Student: A phenylalanine on a strand, with valines nearby, marks this site on a DUF559 domain-containing protein from Microbacterium. The target is: MPKRRACPCPELDLEVLDGQGRRLGISEFVYREYRVVVEVEGDHHRTERTQWNRDIEKYHAYAEAGIEVVRLTSKHIRGRHPTAVEIVRAALHRHGWNG

The starting nanobody, numbered sequentially rather than by an antibody scheme, is: QVQLQESGGGLVQAGGSLRLSCAASGRTDDVLAMGWFRQAPGKEREFVAAIVLILGGTYDADSVKGRFAISRDNAKNTVYLQMNSLKPEDTAVYYCAASEDIHGLRYREEYDYWGQGTQVTVSS

Folding the sequences together gives this model.
């Protein structure tokens, strides 16, 4: 058995809801149980200003609902030793994950 | 620069199970996702499942949801497709694919590297 618990598996491209069931937005990686989401800026995507503004408003709504947004770039997810996993593990621990 | 090698295909009775493996070699540091597609005779290659390697998470096609599961081993260079409750309609050549992106993984156009395929035949 591994000595360190593996991270939980996120749901992908999932609707994010507040505590009342109202739709707040859609996020790329959703850790629903822990109220953490991860958003990755892809090298192949170009964010228009309108989309950027919608993302800002989405993130404000998430924060008001107690949902932490972890924003990453390709630097965090590429290479032999990407840092994304430790960043996400830290967020999950802040939200009560005990692994 | 990335080579993919599938294994585990074969002939199996309906209702049975099979596990496909795909080993990636070469310059795998830039591979962020891997997936499985399949192509039945006379049909387009269709999406089956994908896994994001860095953070986990999977996509499954509706036609295989609940029956197939994609996973990976700790080495991150091998992914598996566990196929349960197989039906004759699952008969196809199954292709492993790898992407340098995490977006659009349901679409074959987003995959940069492909294996040669492994035949799965499900008899009645």
């Amino acid at each position: 058995m591994p000595k360190r618990r593996a991270c939980p598996c996120p749901e992908l491209d999932l609707e994010v809801l507040d505590g009342q069931g109202r739709r707040l937005g859609i996020s790329e990686f959703v850790y629903r149980e822990y109220r953490v989401v991860v958003e990755v800026e892809g090298d192949h995507h170009r964010t228009e200003r309108t989309q950027w503004n919608r993302d800002i408003e989405k993130y404000h709504a998430y924060a008001e609902a107690g949902i932490e947004v972890v924003r990453l770039t390709s630097k965090h997810i590429r290479g032999r030793h990407p840092t994304a996993v430790e960043i996400v593990r830290a967020a999950l621990h802040r939200h009560g994950w005990n692994g | 620069q990335v080579q993919l090698q599938e294994s585990g295909g074969g002939l199996v009775q309906a209702g049975g199970s099979l596990r496909l493996s795909c080993a990636a070699s070469g310059r795998t540091d830039d591979v962020l996702a891997m997936g499985w597609f399949r192509q039945a005779p006379g049909k387009e290659r269709e999406f089956v499942a994908a896994i994001v390697l860095i953070l986990g998470g999977t996509y499954d096609a509706d036609s295989v949801k609940g029956r197939f599961a994609i996973s990976r081993d700790n080495a991150k260079n091998t992914v598996y497709l566990q196929m349960n409750s197989l039906k004759p309609e699952d008969t196809a050549v199954y292709y492993c694919a790898a992407s340098e992106d995490i977006h659009g993984l349901r679409y074959r156009e987003e995959y940069d590297y492909w294996g040669q395929g492994t035949q799965v035949t499900v008899s009645s």

How do they meet?

Tutor: Every structure and binding change here is computed, not measured. The binder's CDR2 and CDR3 loops share that phenylalanine, the target's Phe29. CDR2 also reaches the target's helical Val85 and Val88, while CDR1 lies against its Ile77, Arg78 and Arg80.

Student: Is the binder predicted to be weaker or stronger with L53P/H103F?

Tutor: Much weaker, with no reliable pose. In CDR3, phenylalanine cannot keep His103's hydrogen bond to the target's Glu28. In CDR2, Leu53 has no steady contact, but proline could distort the loop. Either might be responsible.

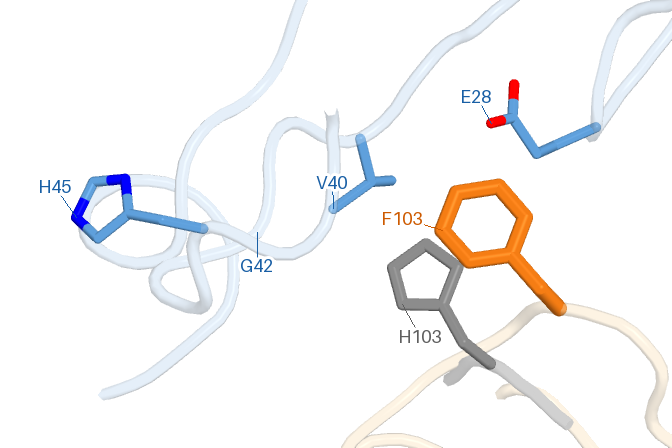
H103F near the target's Glu28 and Val40, with the old side chain gray, the new one orange and target residues blue. In every panel, a dashed line is a polar contact in that particular model; the text follows the consensus of the predictions, so the two can differ.

Student: Might I102F/G104R be expected to bind more poorly?

Tutor: No, it should bind better, and it becomes the best design so far. In CDR3, Phe102 keeps isoleucine's contacts with the target's Phe29 and Val40 and adds Glu28 and Ile77. Arg104, like the glycine, has no steady partner. The gain comes despite lost salt bridges to the target's Arg80 and Asp13, and neither mutation can take sole credit.

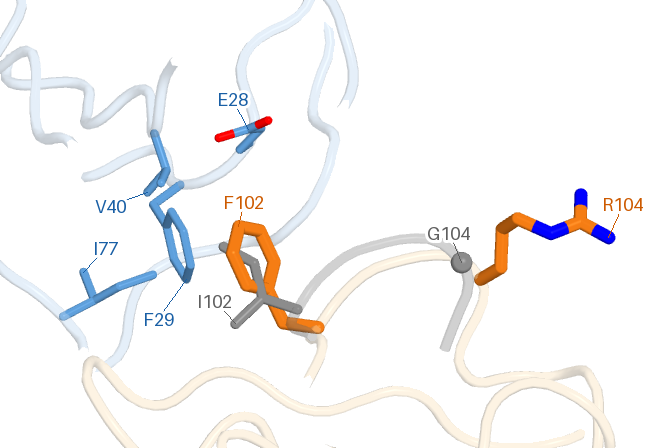
I102F/G104R with the target's Glu28, Phe29, Val40 and Ile77.

Student: What is expected of V52W/H103F, relative to that design?

Tutor: Binding is likely to be severely impaired, and no dependable pose emerges. Val52 in CDR2 rests on the target's Phe29, where tryptophan may be too bulky, but the variant also gives up His103's hydrogen bond.

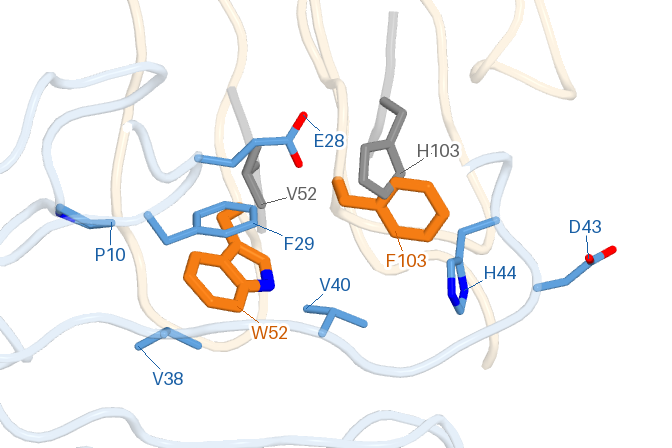
V52W/H103F near the target's Glu28, Phe29 and Val38.

Student: Is the binder improved by L55Y/Y59H?

Tutor: It appears not; predicted binding worsens sharply and the pose is uncertain. Leu55 sits among the target's Phe29, Val38, Val85 and Val88, a greasy hollow that may not suit tyrosine's size or hydroxyl. Tyr59, also in CDR2, touches the target's Leu12 and hydrogen-bonds to Asp13, which histidine might not reach.

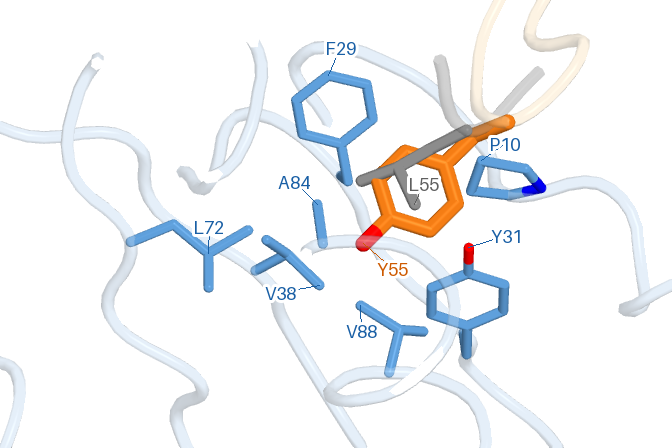
L55Y laid onto the earlier pose, near the target's Phe29, Val38 and Val88.

Student: Tell me what D30M/G57T does to predicted affinity.

Tutor: It lowers it greatly, leaving no trustworthy pose. Asp30 in CDR1 only grazes the target's Arg78 and Gly79, and Gly57 in CDR2 only brushes its Cys9, Pro10 and Leu12. Such faint contacts don't explain the loss.

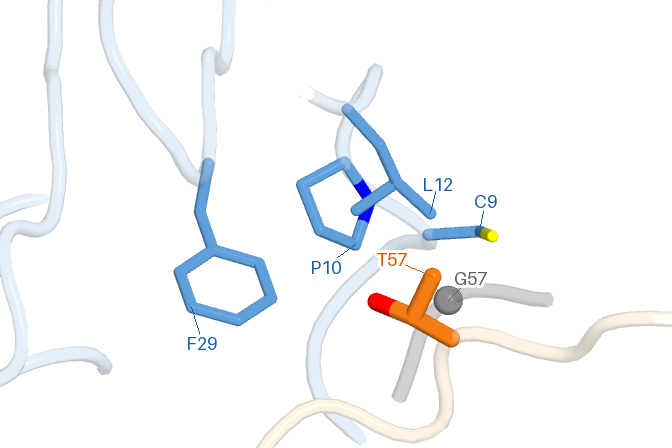
G57T beside the target's Cys9, Pro10, Leu12 and Phe29.

Student: Weaker or stronger with L53P alone?

Tutor: Much weaker, the model predicts. Neither side chain steadily touches the target, yet Leu55 loses the target's Val38 and Tyr59 its hydrogen bond to Asp13. Proline restricts the backbone, so it probably reshapes CDR2 and displaces those neighbors.

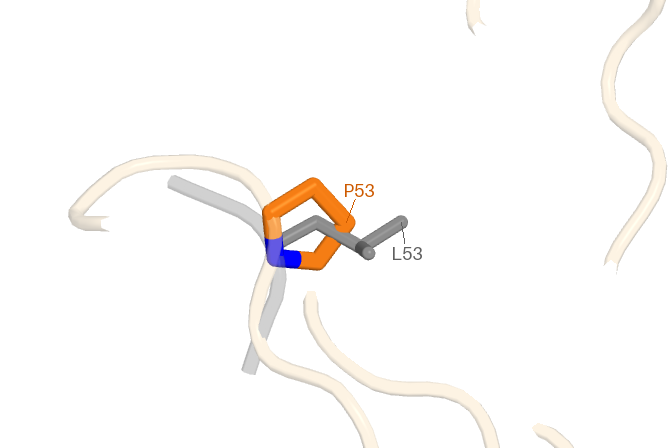
L53P, with no target residue close enough to draw.

Student: Might E100D be expected to bind more poorly?

Tutor: No, binding should be similar, so Glu100 stays. Either residue at this CDR3 position makes a backbone hydrogen bond with the target's Arg78, which presumably makes side-chain length unimportant.

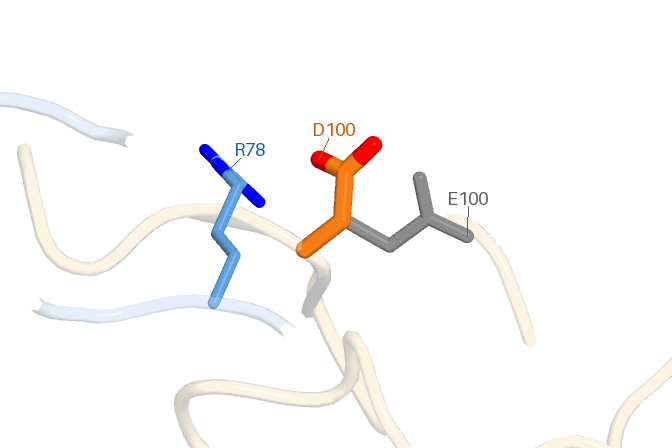
E100D beside the target's Arg78.

Student: What is the expected outcome of L55M?

Tutor: Likely impaired binding. Methionine keeps the target's Phe29 and picks up Pro10, but lets go of Val38, Val85 and Val88. Though also hydrophobic, its unbranched chain seems to fit the hollow less well than leucine.

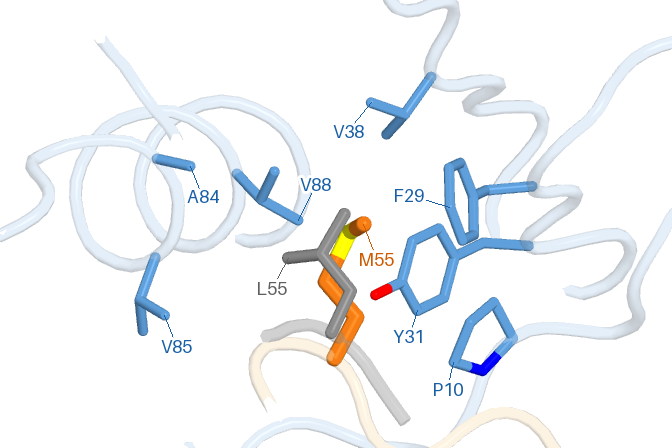
L55M among the target's Pro10, Phe29, Val38, Val85 and Val88.

Student: Does L55V/F102H improve the binder?

Tutor: Apparently not; modelled binding falls steeply, without a credible pose. Valine shortens the side chain reaching toward the target's valines, while histidine brings polarity to its Phe29, Val40 and Ile77. Either could undermine hydrophobic packing.

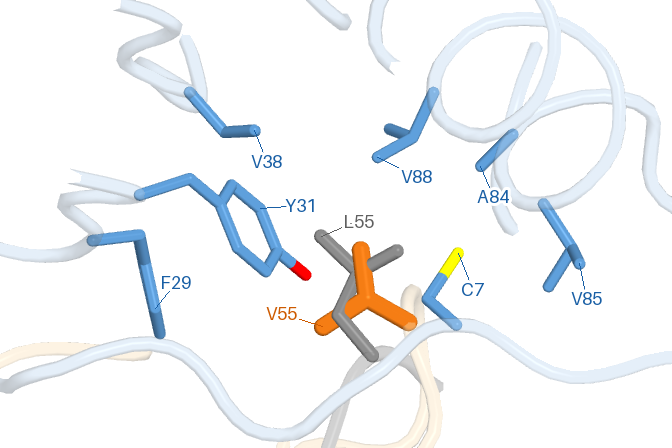
L55V near the target's Phe29, Val38, Val85 and Val88.

Student: What does D29E/G56L do to computed affinity?

Tutor: Lowers it. In CDR1, Glu29 keeps the target's Gly79 but loses aspartate's contact with Arg80. In CDR2, Leu56 merely skims the target's Cys9 and Pro10, no longer brushing Leu12 or Phe29 as glycine does. The extra bulk seems to buy little, though the two effects are inseparable.

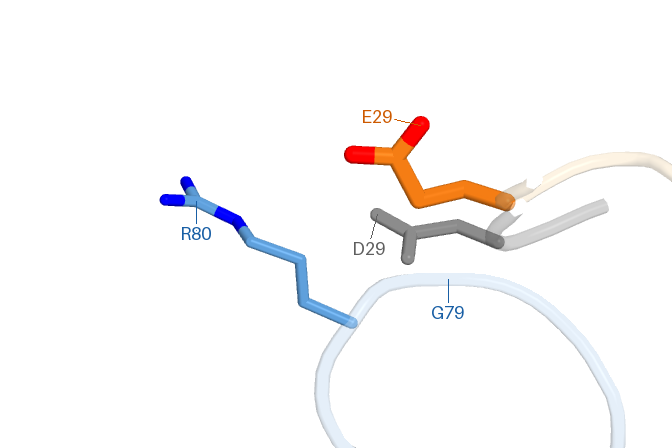
D29E beside the target's Gly79 and Arg80.

Student: Weaker or stronger with G57W?

Tutor: Much stronger by prediction, making this the best design so far. Where glycine hardly touches anything, tryptophan lies against the target's Cys9, Pro10, Phe29 and Val38 and hydrogen-bonds to Tyr31. A broad ring with an NH donor plausibly suits this mostly nonpolar surface.

The pose shifts too. The binder's Val52 and Leu55 leave Phe29, and Leu55 gains the target's Ala84. The binder's Tyr59 now hydrogen-bonds to the backbone of Pro10, and its Arg104 makes a backbone hydrogen bond with Glu28.

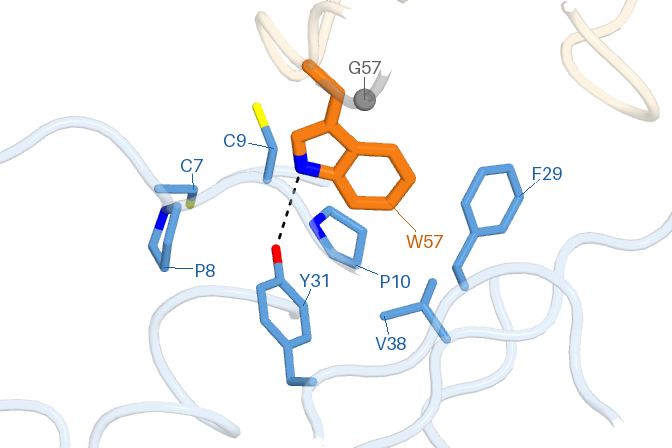
G57W with the target's Cys9, Pro10, Phe29, Tyr31 and Val38.

Student: Might W57I be expected to bind more poorly than that?

Tutor: Yes, far poorer binding is expected, with no convincing pose. Isoleucine lacks both the flat ring and the donor for the target's Tyr31, so hydrophobicity alone seems insufficient. Like threonine, it branches beside the backbone, which may also sit badly here.

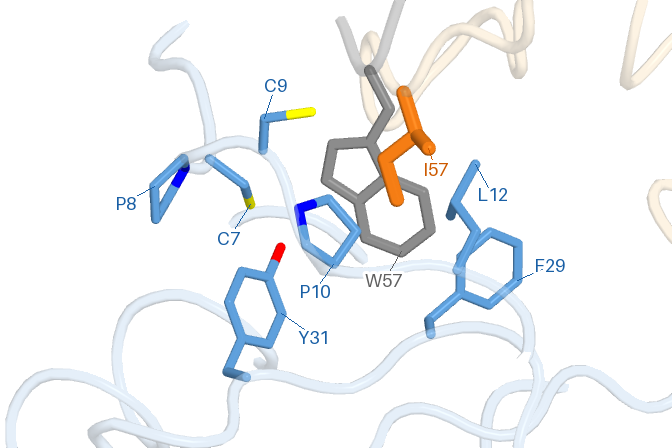
W57I near the target's Cys9, Pro10, Phe29 and Tyr31.

Student: How is L32F/D112K expected to compare?

Tutor: Binding is likely impaired. Leu32 in CDR1 leans on the target's Ile77 and Arg78; phenylalanine trades Arg78 for Phe29, and the binder's Arg104 loses its bond to Glu28. Position 112 in CDR3 has no steady contact either way, which points toward the ring, although the charge reversal could contribute.

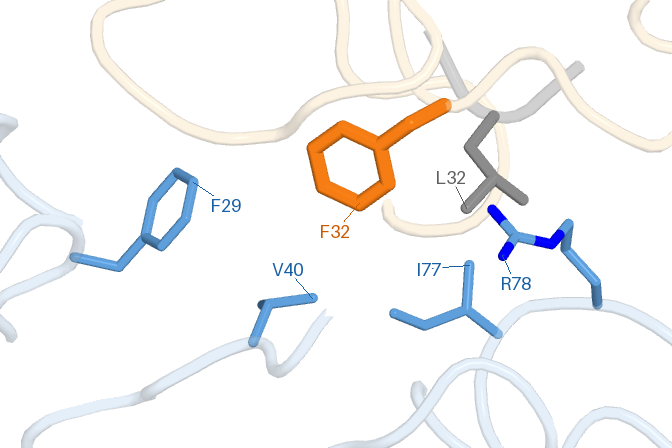
L32F with the target's Phe29, Ile77 and Arg78.

Student: Is the binder improved by F102I?

Tutor: It appears not; predicted binding hardly changes, and Phe102 stays. Isoleucine loses the target's Ile77 but still covers Phe29 and Val40, so an aromatic ring seems optional. That hints that G104R matters to the earlier gain, though the pose has since moved.

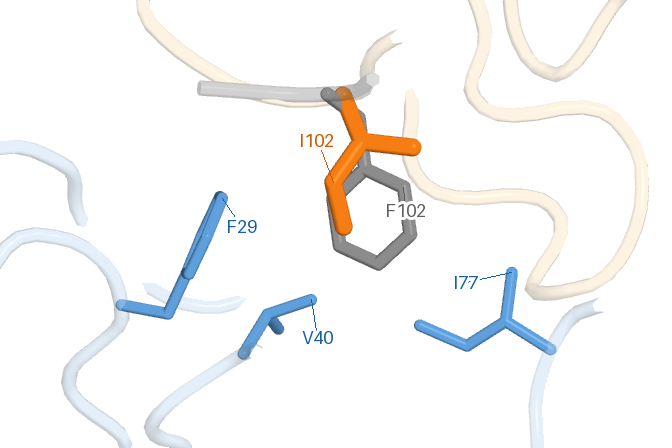
F102I against the target's Phe29, Val40 and Ile77.

Student: Tell me what L32Y does to predicted affinity.

Tutor: It lowers it sharply. Tyrosine still touches the target's Ile77 and Arg78, but the binder's Glu100 loses its backbone hydrogen bond with Arg78. As with phenylalanine, a ring here seems to disturb CDR3's seating.

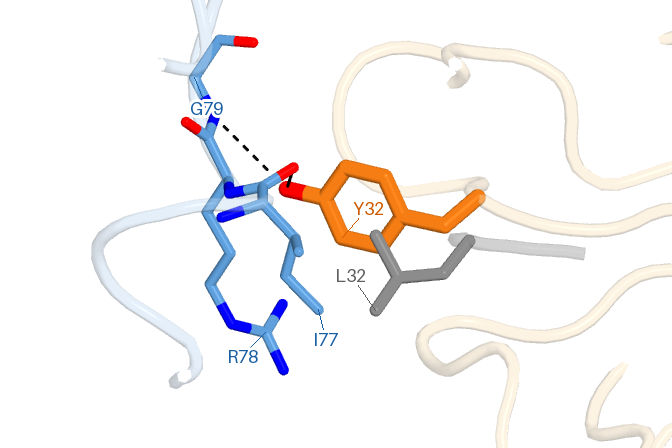
L32Y beside the target's Ile77, Arg78 and Gly79.

Student: Weaker or stronger with D112E?

Tutor: Neither, according to the model, so Asp112 stays. The charge is conserved, and neither side chain has a steady partner on the target.

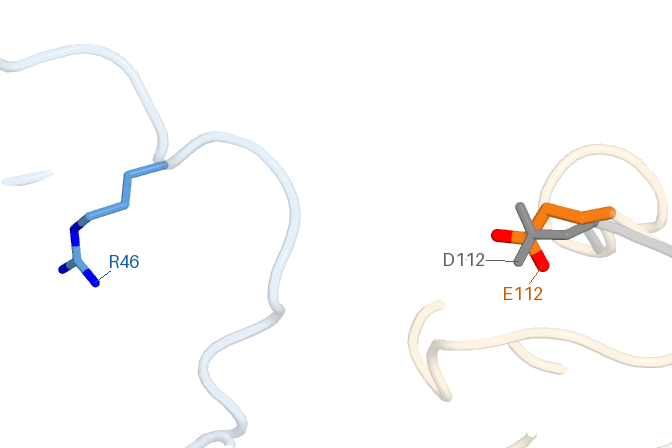
D112E near the target's Arg46.

Student: Might H103T be expected to bind more poorly?

Tutor: No, it should bind about as well, and His103 is retained. In this pose histidine touches the target's Glu28 and Val40, hydrogen-bonding to the former and to the latter's backbone. Threonine only rests against Glu28, but the binder's Trp57 gains a hydrogen bond to the backbone of the target's Pro8, which may compensate.

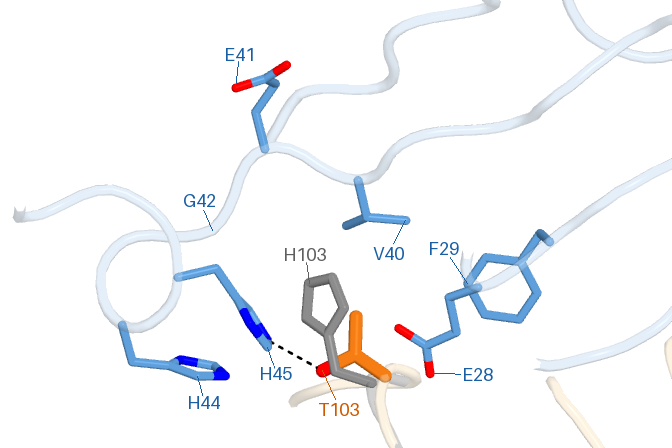
H103T near the target's Glu28 and Val40.

Student: What is the expected outcome of F102K/D112T?

Tutor: Likely a severe impairment. Lysine abandons the target's Phe29, Val40 and Ile77 and scarcely reaches Glu28. The binder also loses Trp57's bond to Tyr31 and the contacts of Leu32 and Glu100 with Arg78. Thr112 has no steady contact, so placing a charge at a hydrophobic patch is the likelier cause.

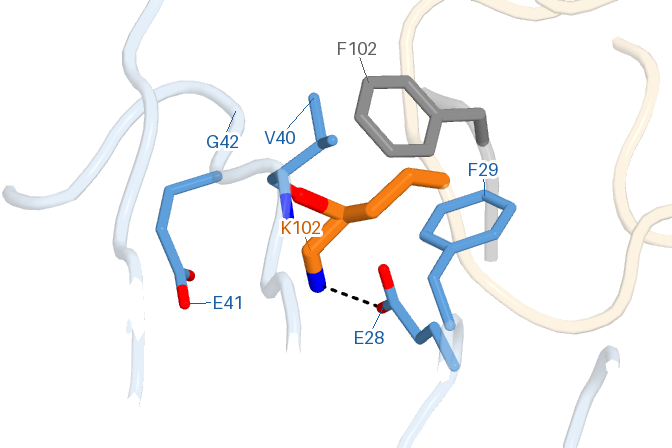
F102K, with the old binder laid onto the new pose, near the target's Glu28, Phe29 and Val40.

Student: Does I54V/H103F improve the binder?

Tutor: It appears not; predicted binding worsens. In CDR2, the shorter Val54 keeps the target's Pro82 but loses Ile77. Phe103 touches the target's Glu28, Phe29 and Val40 without histidine's hydrogen bonds. Since threonine manages without them, the lost Ile77 contact or the ring's bulk may matter more.

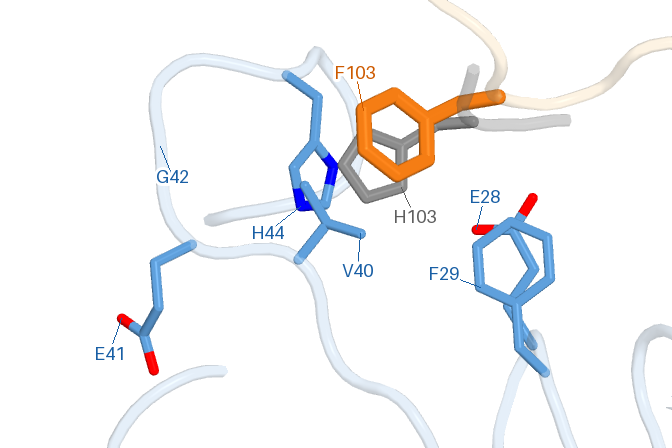
H103F with the target's Glu28, Phe29 and Val40.

Student: Which design comes out best overall?

Tutor: The one carrying G57W/I102F/G104R, predicted to bind far better than the start, with a confidently modelled interface: QVQLQESGGGLVQAGGSLRLSCAASGRTDDVLAMGWFRQAPGKEREFVAAIVLILGWTYDADSVKGRFAISRDNAKNTVYLQMNSLKPEDTAVYYCAASEDFHRLRYREEYDYWGQGTQVTVSS

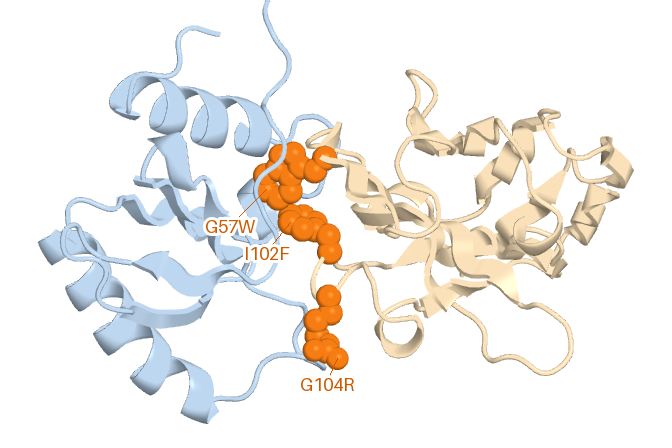
The final complex, with the target pale blue, the binder pale orange and side chains differing from the start as orange spheres.

Student: What does this target want from a binder?

Tutor: The predictions favor hydrophobic cover on both sides of the target's Phe29. Tryptophan at binder position 57 spans Cys9, Pro10, Phe29 and Val38 and hydrogen-bonds to Tyr31, while phenylalanine or isoleucine at 102 covers Phe29 and Val40. They also favor keeping the binder's aliphatic Leu32 against Ile77 and Arg78, Ile54 against Ile77 and Pro82, and Leu55 against Ala84 and Val85.

Around that core, the binder's Tyr59 bonds to Pro10's backbone, Arg106 pairs with Asp13, and positions 100 and 104 make backbone hydrogen bonds with Arg78 and Glu28. Histidine or threonine serves at 103, and either acidic residue at 100 and 112.

The predictions disfavor proline at 53, tyrosine at 32, methionine at 55 and isoleucine at 57. Less certainly, since these come only in paired mutations, they argue against phenylalanine at 32 or 103 and polar or charged side chains at 102.